Nanobody variants against a DUF2007 domain-containing protein

A phenylalanine on a helix marks the binding site of this DUF2007 domain-containing protein, in a nonpolar patch bordered by acidic residues. The binder is a nanobody (VHH). All structures and binding outcomes here are predicted, and none is measured.

Target sequence: MVTIIRTTNMVRLSFLRALLNDAGIKNEVFDSHISALEGGIGAFPCRLVVADAYKLSAERVLDDAGELYDD

Starting nanobody: QVQLQESGGGLVQPGGSLRLSCAASGFTDEIYSENWVRQAPEKGLEWVSAIVVHRNRTYYKDSVKGRFTVSRDNAKNTLYLQMNSLKPEDAAQYYCAKDTPSRIGSGGYRGQGTQVTVSS

This is the structural model for those sequences.
Amino acid sequence: MVTIIRTTNMVRLSFLRALLNDAGIKNEVFDSHISALEGGIGAFPCRLVVADAYKLSAERVLDDAGELYDD
Amino acid sequence: QVQLQESGGGLVQPGGSLRLSCAASGFTDEIYSENWVRQAPEKGLEWVSAIVVHRNRTYYKDSVKGRFTVSRDNAKNTLYLQMNSLKPEDAAQYYCAKDTPSRIGSGGYRGQGTQVTVSS
């Protein structure tokens, strides 16, 4: 599994997952419980991860939407 | 000046329908995505739906799929959300958000919102 996006914005994260799901790319979110404990103030980002084999495909999907960046 | 104005909210019975509009003006940058988000009392913001302009594709949160339809009228520069089969859990302040590339959630534009109330 490889991290493709780090973000503290949970609204954005939901949208990014929808993009990957539409493309048939399995994805997972790590560290979300730590971010929730901090009240969403952005001190510790969630990680959006995919299998290594899908890294380039996932990055292409996100790049086509202008979303290939961390925040 | 960039402006977004949401409208079309109101009170509706469960199972009812509403159509939200978001009129936009003042944008000079290319817009990559146009989004609907919502916030219920004492809850955080929740992403609902988007159009990604470059892909000409629509996306939905799973809980609204099949009930909500996002669309755009380019001539009017207006984003729509058609909401059918409304449920009490859909009640919220609804906002449109428009983002330039690399800007969703960190600096995008959002209107003042329109209220959707679902009660029997």

Numbering runs sequentially along each chain and follows no antibody scheme. At the start, binder S33, W47, A50, V52 and I104 surround that phenylalanine, target F15, while framework residues V37, L45 and W47 cover target V11. Binder Y59 lies across target A18, L19 and D22, and binder R57 forms a salt bridge with D22. Binder Y32 rests on target A65 and G66, and CDR3 reaches target Y69. Each mutant is made from the best design so far, called the parent, and is compared with it.

1. S33R, in CDR1, leaves predicted affinity about the same. The serine sits against target F15, whereas the arginine finds no lasting partner. Binder R57 also loses its salt bridge to target D22, and binder Y59 comes off target A18. The contacts do not explain why these losses cost so little. The parent stays.

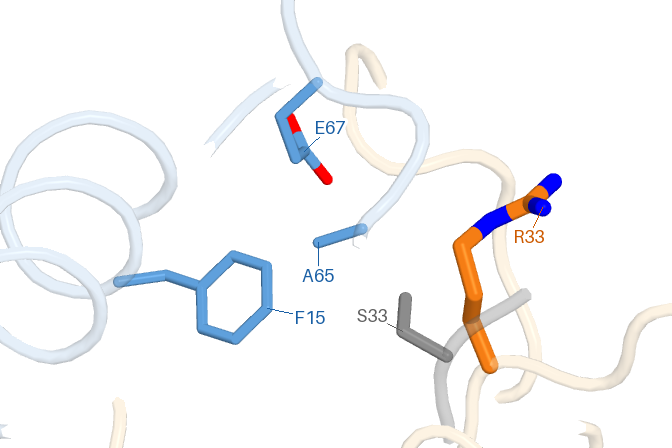
S33R, with the old side chain in gray, the new one in orange, and target F15, A65 and E67 in blue. In every panel, a dashed line is a polar contact in that particular model; the discussion ignores those that don't recur across predictions.

2. With V52G and Y59F together in CDR2, predicted affinity decreases. In the parent, V52 touches target F15 and Y59 covers target A18, L19 and D22. The mutant cannot be placed reliably on the target. Glycine removes a nonpolar side chain and phenylalanine removes a hydroxyl, and either loss could be responsible. Neither edit is kept.

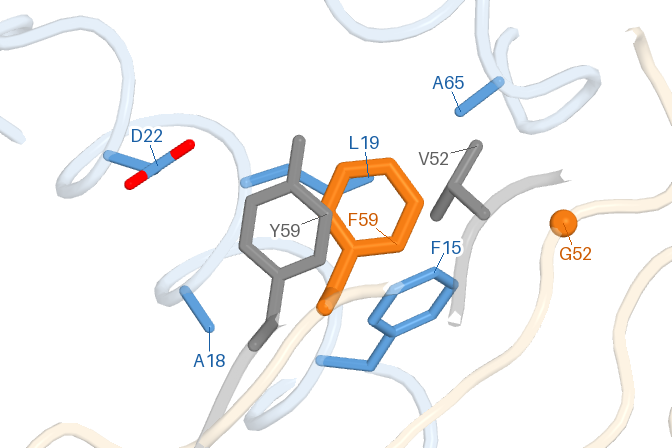
V52G and Y59F with target F15, A18, L19, D22 and A65.

3. S33D puts an acid in CDR1, and predicted affinity holds level. The aspartate gives up the serine's contact with target F15, while binder H54 gains a hydrogen bond to the backbone of target D64 and a contact with target A65. The gains may offset the loss. The parent keeps S33.

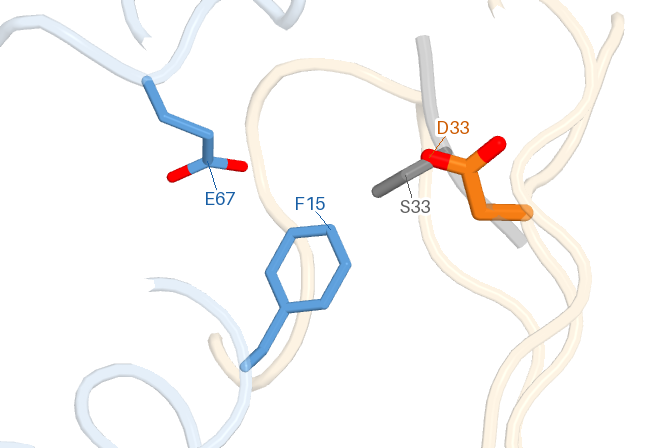
S33D with target F15 and E67.

4. Predicted affinity is essentially unchanged by I104Q, in CDR3. The isoleucine leans on target R12 and F15, but the polar glutamine settles on nothing. The binder shifts, losing the backbone hydrogen bond between its S102 and target Y69 and bringing its D99 near another acid, target E67. The isoleucine's contacts appear dispensable, though the edit is not carried forward.

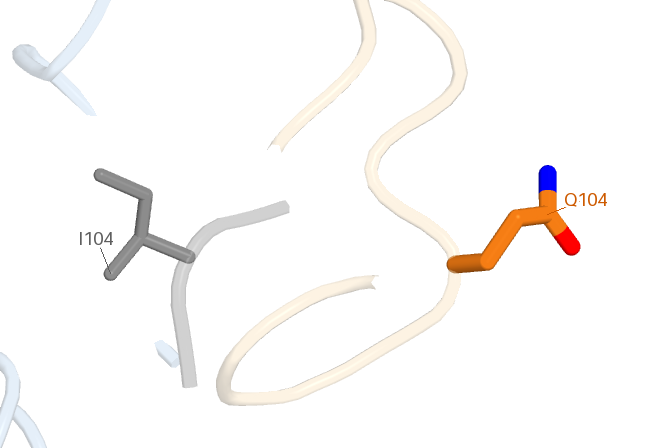
I104Q, with the parent laid onto the mutant's pose.

5. Pairing V52I in CDR2 with I104P in CDR3 decreases predicted affinity. Both original residues touch target F15, and the mutant yields no dependable pose from which to read new contacts. The larger isoleucine could crowd the ring, or proline could restrict the CDR3 backbone. This mutant cannot separate the two, and it is set aside.

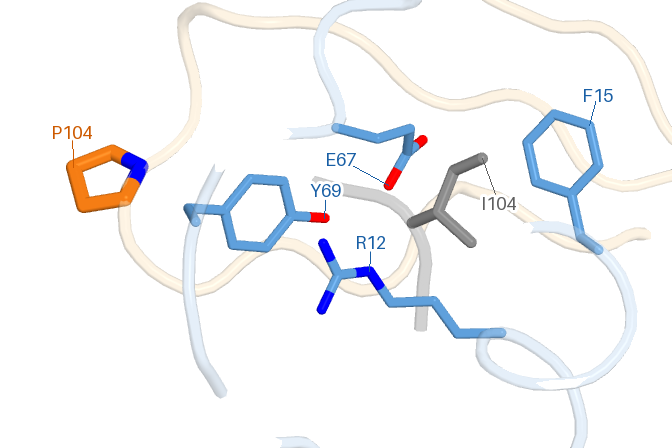
I104P laid onto the parent's pose, with target R12, F15, E67 and Y69.

6. V52Y and I104D change the same two positions, and predicted affinity decreases. The aliphatic side chains on target F15 give way to a bulky ring and a carboxylate, and the binder's placement becomes uncertain. Crowding at 52 and a charge beside a nonpolar surface at 104 are both plausible causes. The parent stands.

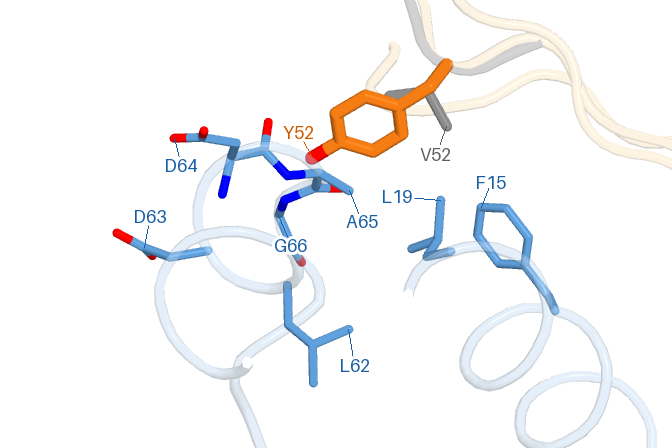
V52Y laid onto the parent's pose, with target F15, L19 and L62 through G66.

7. With H54R, in CDR2, predicted affinity increases greatly. The histidine only grazes target D64, while the arginine lies against it. Arginine is longer and reliably positive, which probably suits a helix end carrying the target acids D63 and D64, although the modelled contact is packing and not a salt bridge. This mutant becomes the parent.

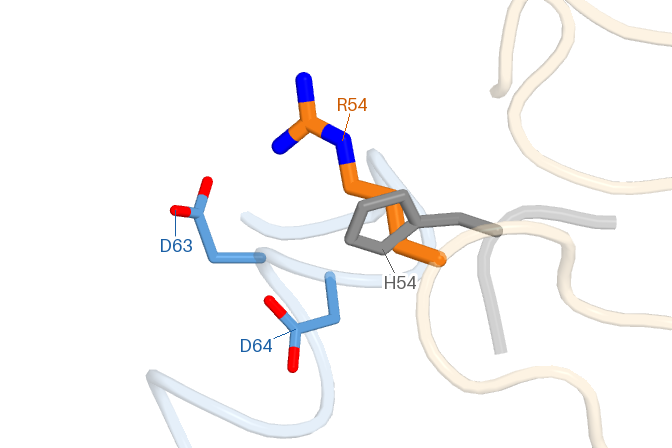
H54R with target D63 and D64.

8. Two CDR3 edits, I104R and G107F, make no appreciable difference to predicted affinity. In the current parent, neither position has a stable target contact. In the mutant's shifted pose, R104 meets target Y69, F107 covers target V11, R12 and F15, and binder S106 touches target R12. Binder D99 also approaches target E67, and repulsion between these acids may cancel the added packing. The pair is not kept.

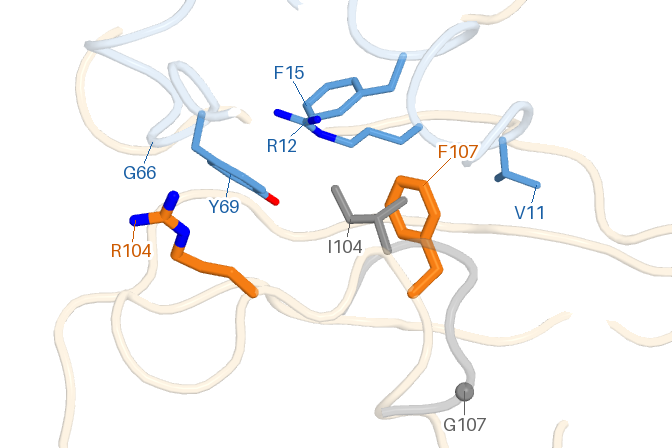
I104R and G107F with target V11, R12, F15, G66 and Y69, the parent laid onto the mutant's pose.

9. For G107F alone, predicted affinity stays close to the parent's. Where glycine makes no lasting contact, the ring again reaches target V11, R12 and F15. However, binder S33 leaves target F15, and binder D99 again sits near target E67. The phenylalanine seems to trade one contact for another, and G107 remains.

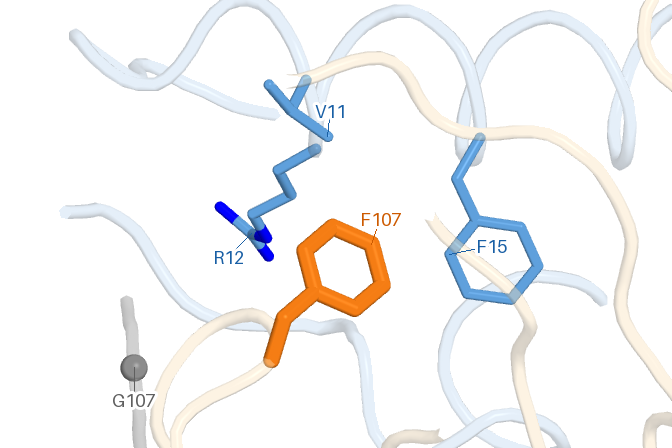
G107F with target V11, R12 and F15, the parent laid onto the mutant's pose.

10. R54G and R57G, both in CDR2, sharply decrease predicted affinity. They remove the side chains that rest on target D64 and pair with target D22, respectively, and no trustworthy pose emerges. Losing two positive charges opposite acidic residues is a likely cause, though two glycines may also loosen the loop. Each edit's share is unknown, and both arginines stay.

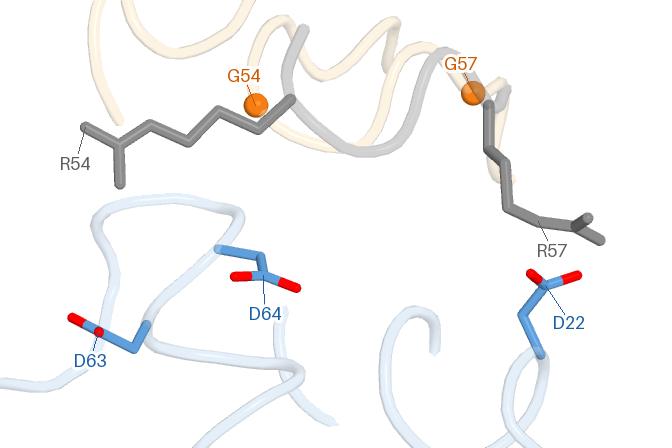
R54G and R57G with target D22, D63 and D64.

11. When D99S is combined with I104R in CDR3, predicted affinity increases. Position 99 holds no steady target contact as either residue. The pose shifts, R104 lies on target Y69 where the isoleucine had no partner, and binder G105 gains a backbone hydrogen bond to that tyrosine. Removing the acid may relieve the repulsion with target E67 suggested by mutant 8, but neither edit is tested alone, so the credit goes to the pair. This is the new parent, with R54 retained.

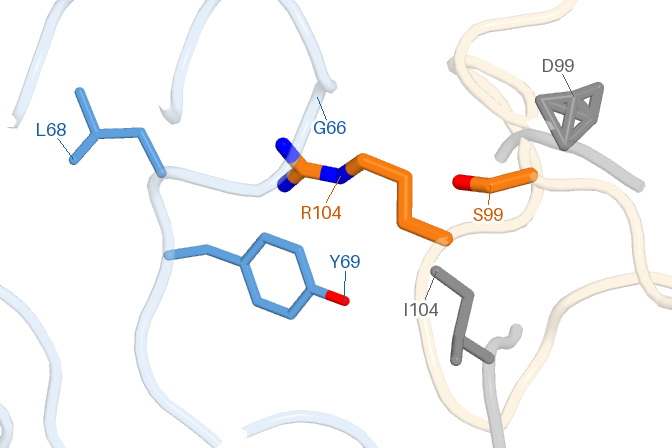
D99S and I104R with target G66, L68 and Y69, the earlier binder laid onto the mutant's pose.

12. Predicted affinity decreases steeply with Y59R, in CDR2. The tyrosine spans target A18, L19 and D22. The arginine keeps the latter two and forms a salt bridge with D22, but binder R57 loses its own bridge to that acid and binder R54 leaves target D64. The new charge apparently displaces an existing pairing while giving up a flat ring suited to the helix surface. Y59 stays.

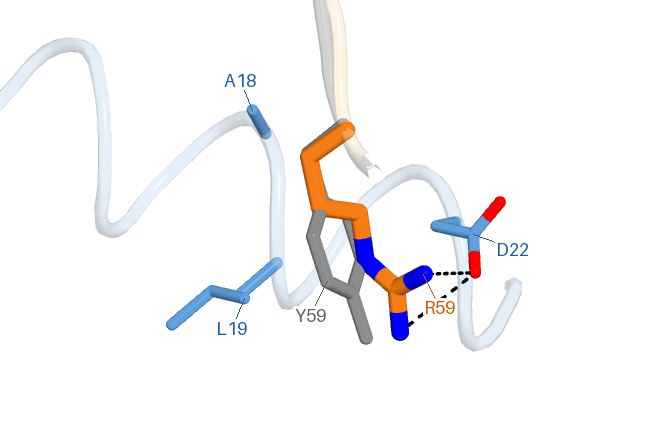
Y59R with target A18, L19 and D22.

13. V52I, on its own in CDR2, produces a large decrease in predicted affinity. The valine touches target F15 and A65, and the isoleucine adds target L19. Elsewhere, binder W47 loses target V11 and S14, and binder Y59 loses target A18. One extra carbon in a tight space may prop these aromatic residues away from the helix. The parent keeps valine.

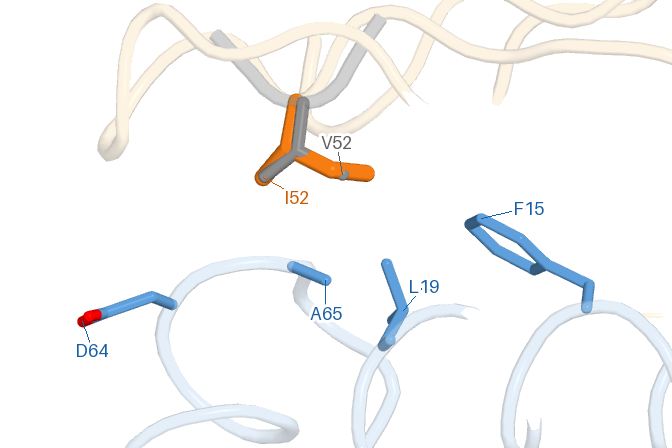
V52I with target F15, L19, D64 and A65.

14. V52K places a charge at the same position, and predicted affinity decreases greatly. The lysine abandons the valine's contact with target F15, forming a hydrogen bond to the backbone of target A65 and a salt bridge with target E67. As the binder moves, its V37 gains target V11 and its Y59 gains target F15, but its Y32, W47 and R54 lose target A65, V11 and D64, respectively. The new polar bonds seem a poor exchange for the original fit, and the edit is dropped.

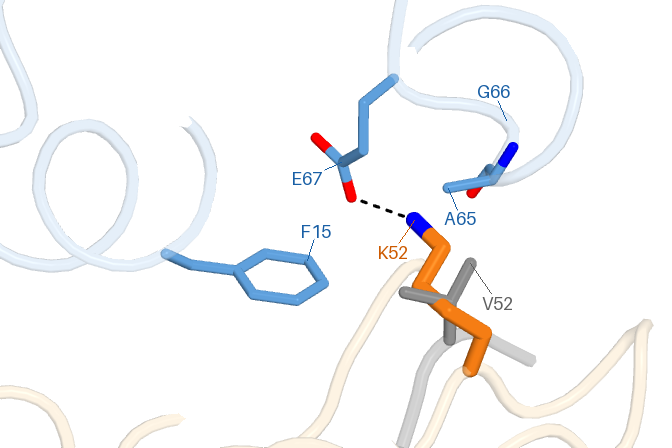
V52K with target F15, A65, G66 and E67, the parent laid onto the mutant's pose.

15. S33R, now made in CDR1 of the current parent, leaves predicted affinity roughly where it is. Unlike in mutant 1, the arginine keeps the contact with target F15 and forms a salt bridge with target E67, though it lies near the positive target R12. Binder Y32 moves from target A65 and G66 to target E67 and Y69, hydrogen bonding to the latter, and binder R54 leaves target D64. Gains and losses appear to balance, and S33 stays.

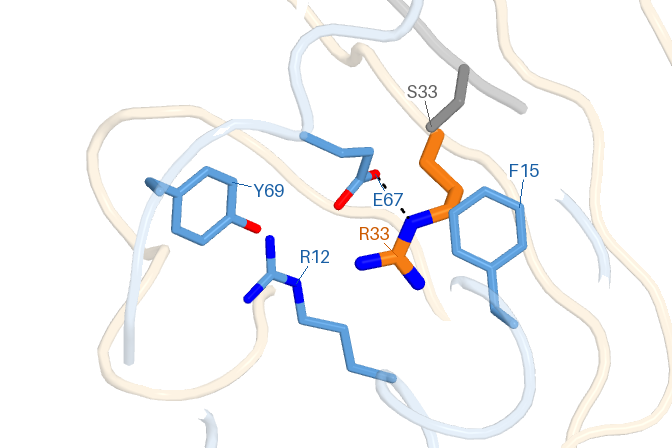
S33R with target R12, F15, E67 and Y69.

16. With R54Y in CDR2, predicted affinity decreases sharply. The arginine lies against target D64, which the tyrosine only brushes, much as the original histidine does. Bulk alone seems unable to replace a flexible, positive side chain beside this acid. The parent is unchanged.

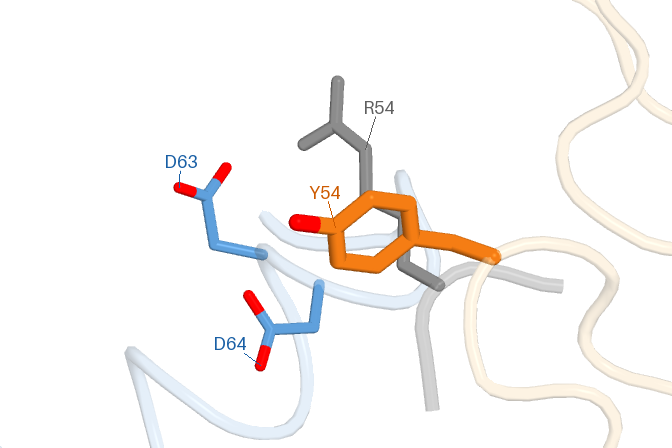
R54Y with target D63 and D64.

17. R54Q, at the same position, decreases predicted affinity. Glutamine is flexible and polar, but it is shorter than arginine and uncharged, and it scarcely reaches target D64. The penalty is milder than for tyrosine, a difference the contacts do not explain. Together, the residues tried here suggest that reach, charge or both matter. R54 stays.

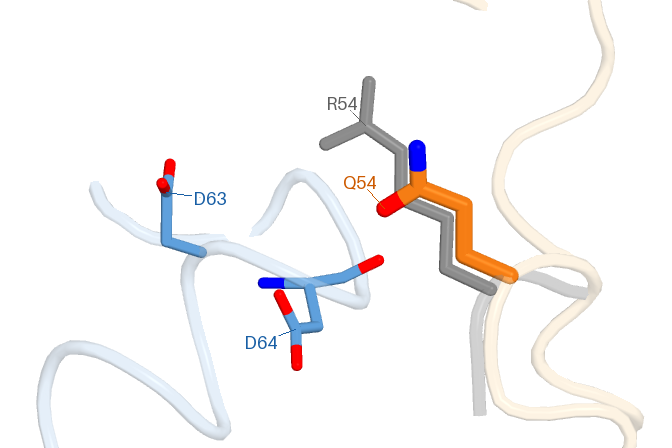
R54Q with target D63 and D64.

18. E30H in CDR1 is paired with V52I in CDR2, and predicted affinity decreases greatly. Position 30 has no stable target partner before or after. The isoleucine again adds target L19 to the valine's contacts with target F15 and A65, and this time binder R54 loses target D64. Since V52I alone causes a large decrease in mutant 13, it probably accounts for this one. Neither edit is kept.

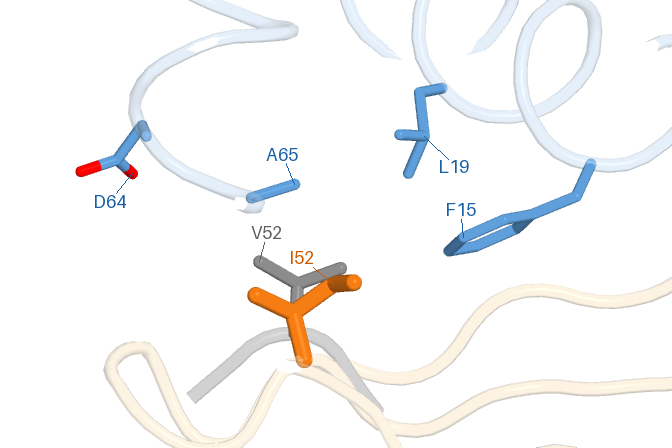
V52I in the double mutant, with target F15, L19, D64 and A65.

The best design overall is mutant 11, which carries H54R, D99S and I104R. Its predicted affinity is far above that of the start, and its interface is modelled with moderate confidence.

Final nanobody: QVQLQESGGGLVQPGGSLRLSCAASGFTDEIYSENWVRQAPEKGLEWVSAIVVRRNRTYYKDSVKGRFTVSRDNAKNTLYLQMNSLKPEDAAQYYCAKSTPSRRGSGGYRGQGTQVTVSS

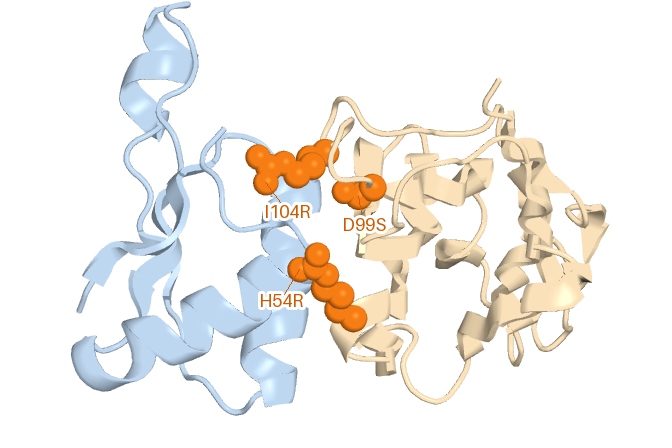
The whole final complex, with the target in pale blue, the binder in pale orange, and side chains that differ from the start as orange spheres.

Against this target, the predictions favor a closely fitted, mostly nonpolar center. Binder S33, W47, A50 and V52 enclose target F15, binder L45 and W47 cover target V11, and binder Y32 rests on target A65 and G66. Position 52 favors the compact valine, as every mutant that replaces it has lower predicted affinity. Position 59 favors tyrosine over arginine across target A18, L19 and D22.

Around that center, the predictions favor long, positive side chains facing the acids: binder R54 against target D64, binder R55 in a salt bridge with the same residue, and binder R57 in a salt bridge with target D22. In CDR3 they favor a neutral S99 together with R104, an arrangement in which R104 and the G105 backbone engage target Y69.

The edits to avoid are those that enlarge position 52, replace the arginine at 54, strip positive charge from CDR2, or gain a salt bridge at the expense of established packing, as V52K and Y59R do. Added contacts from position 33 or 107 bring no predicted gain, so a new contact is best judged together with whatever it displaces.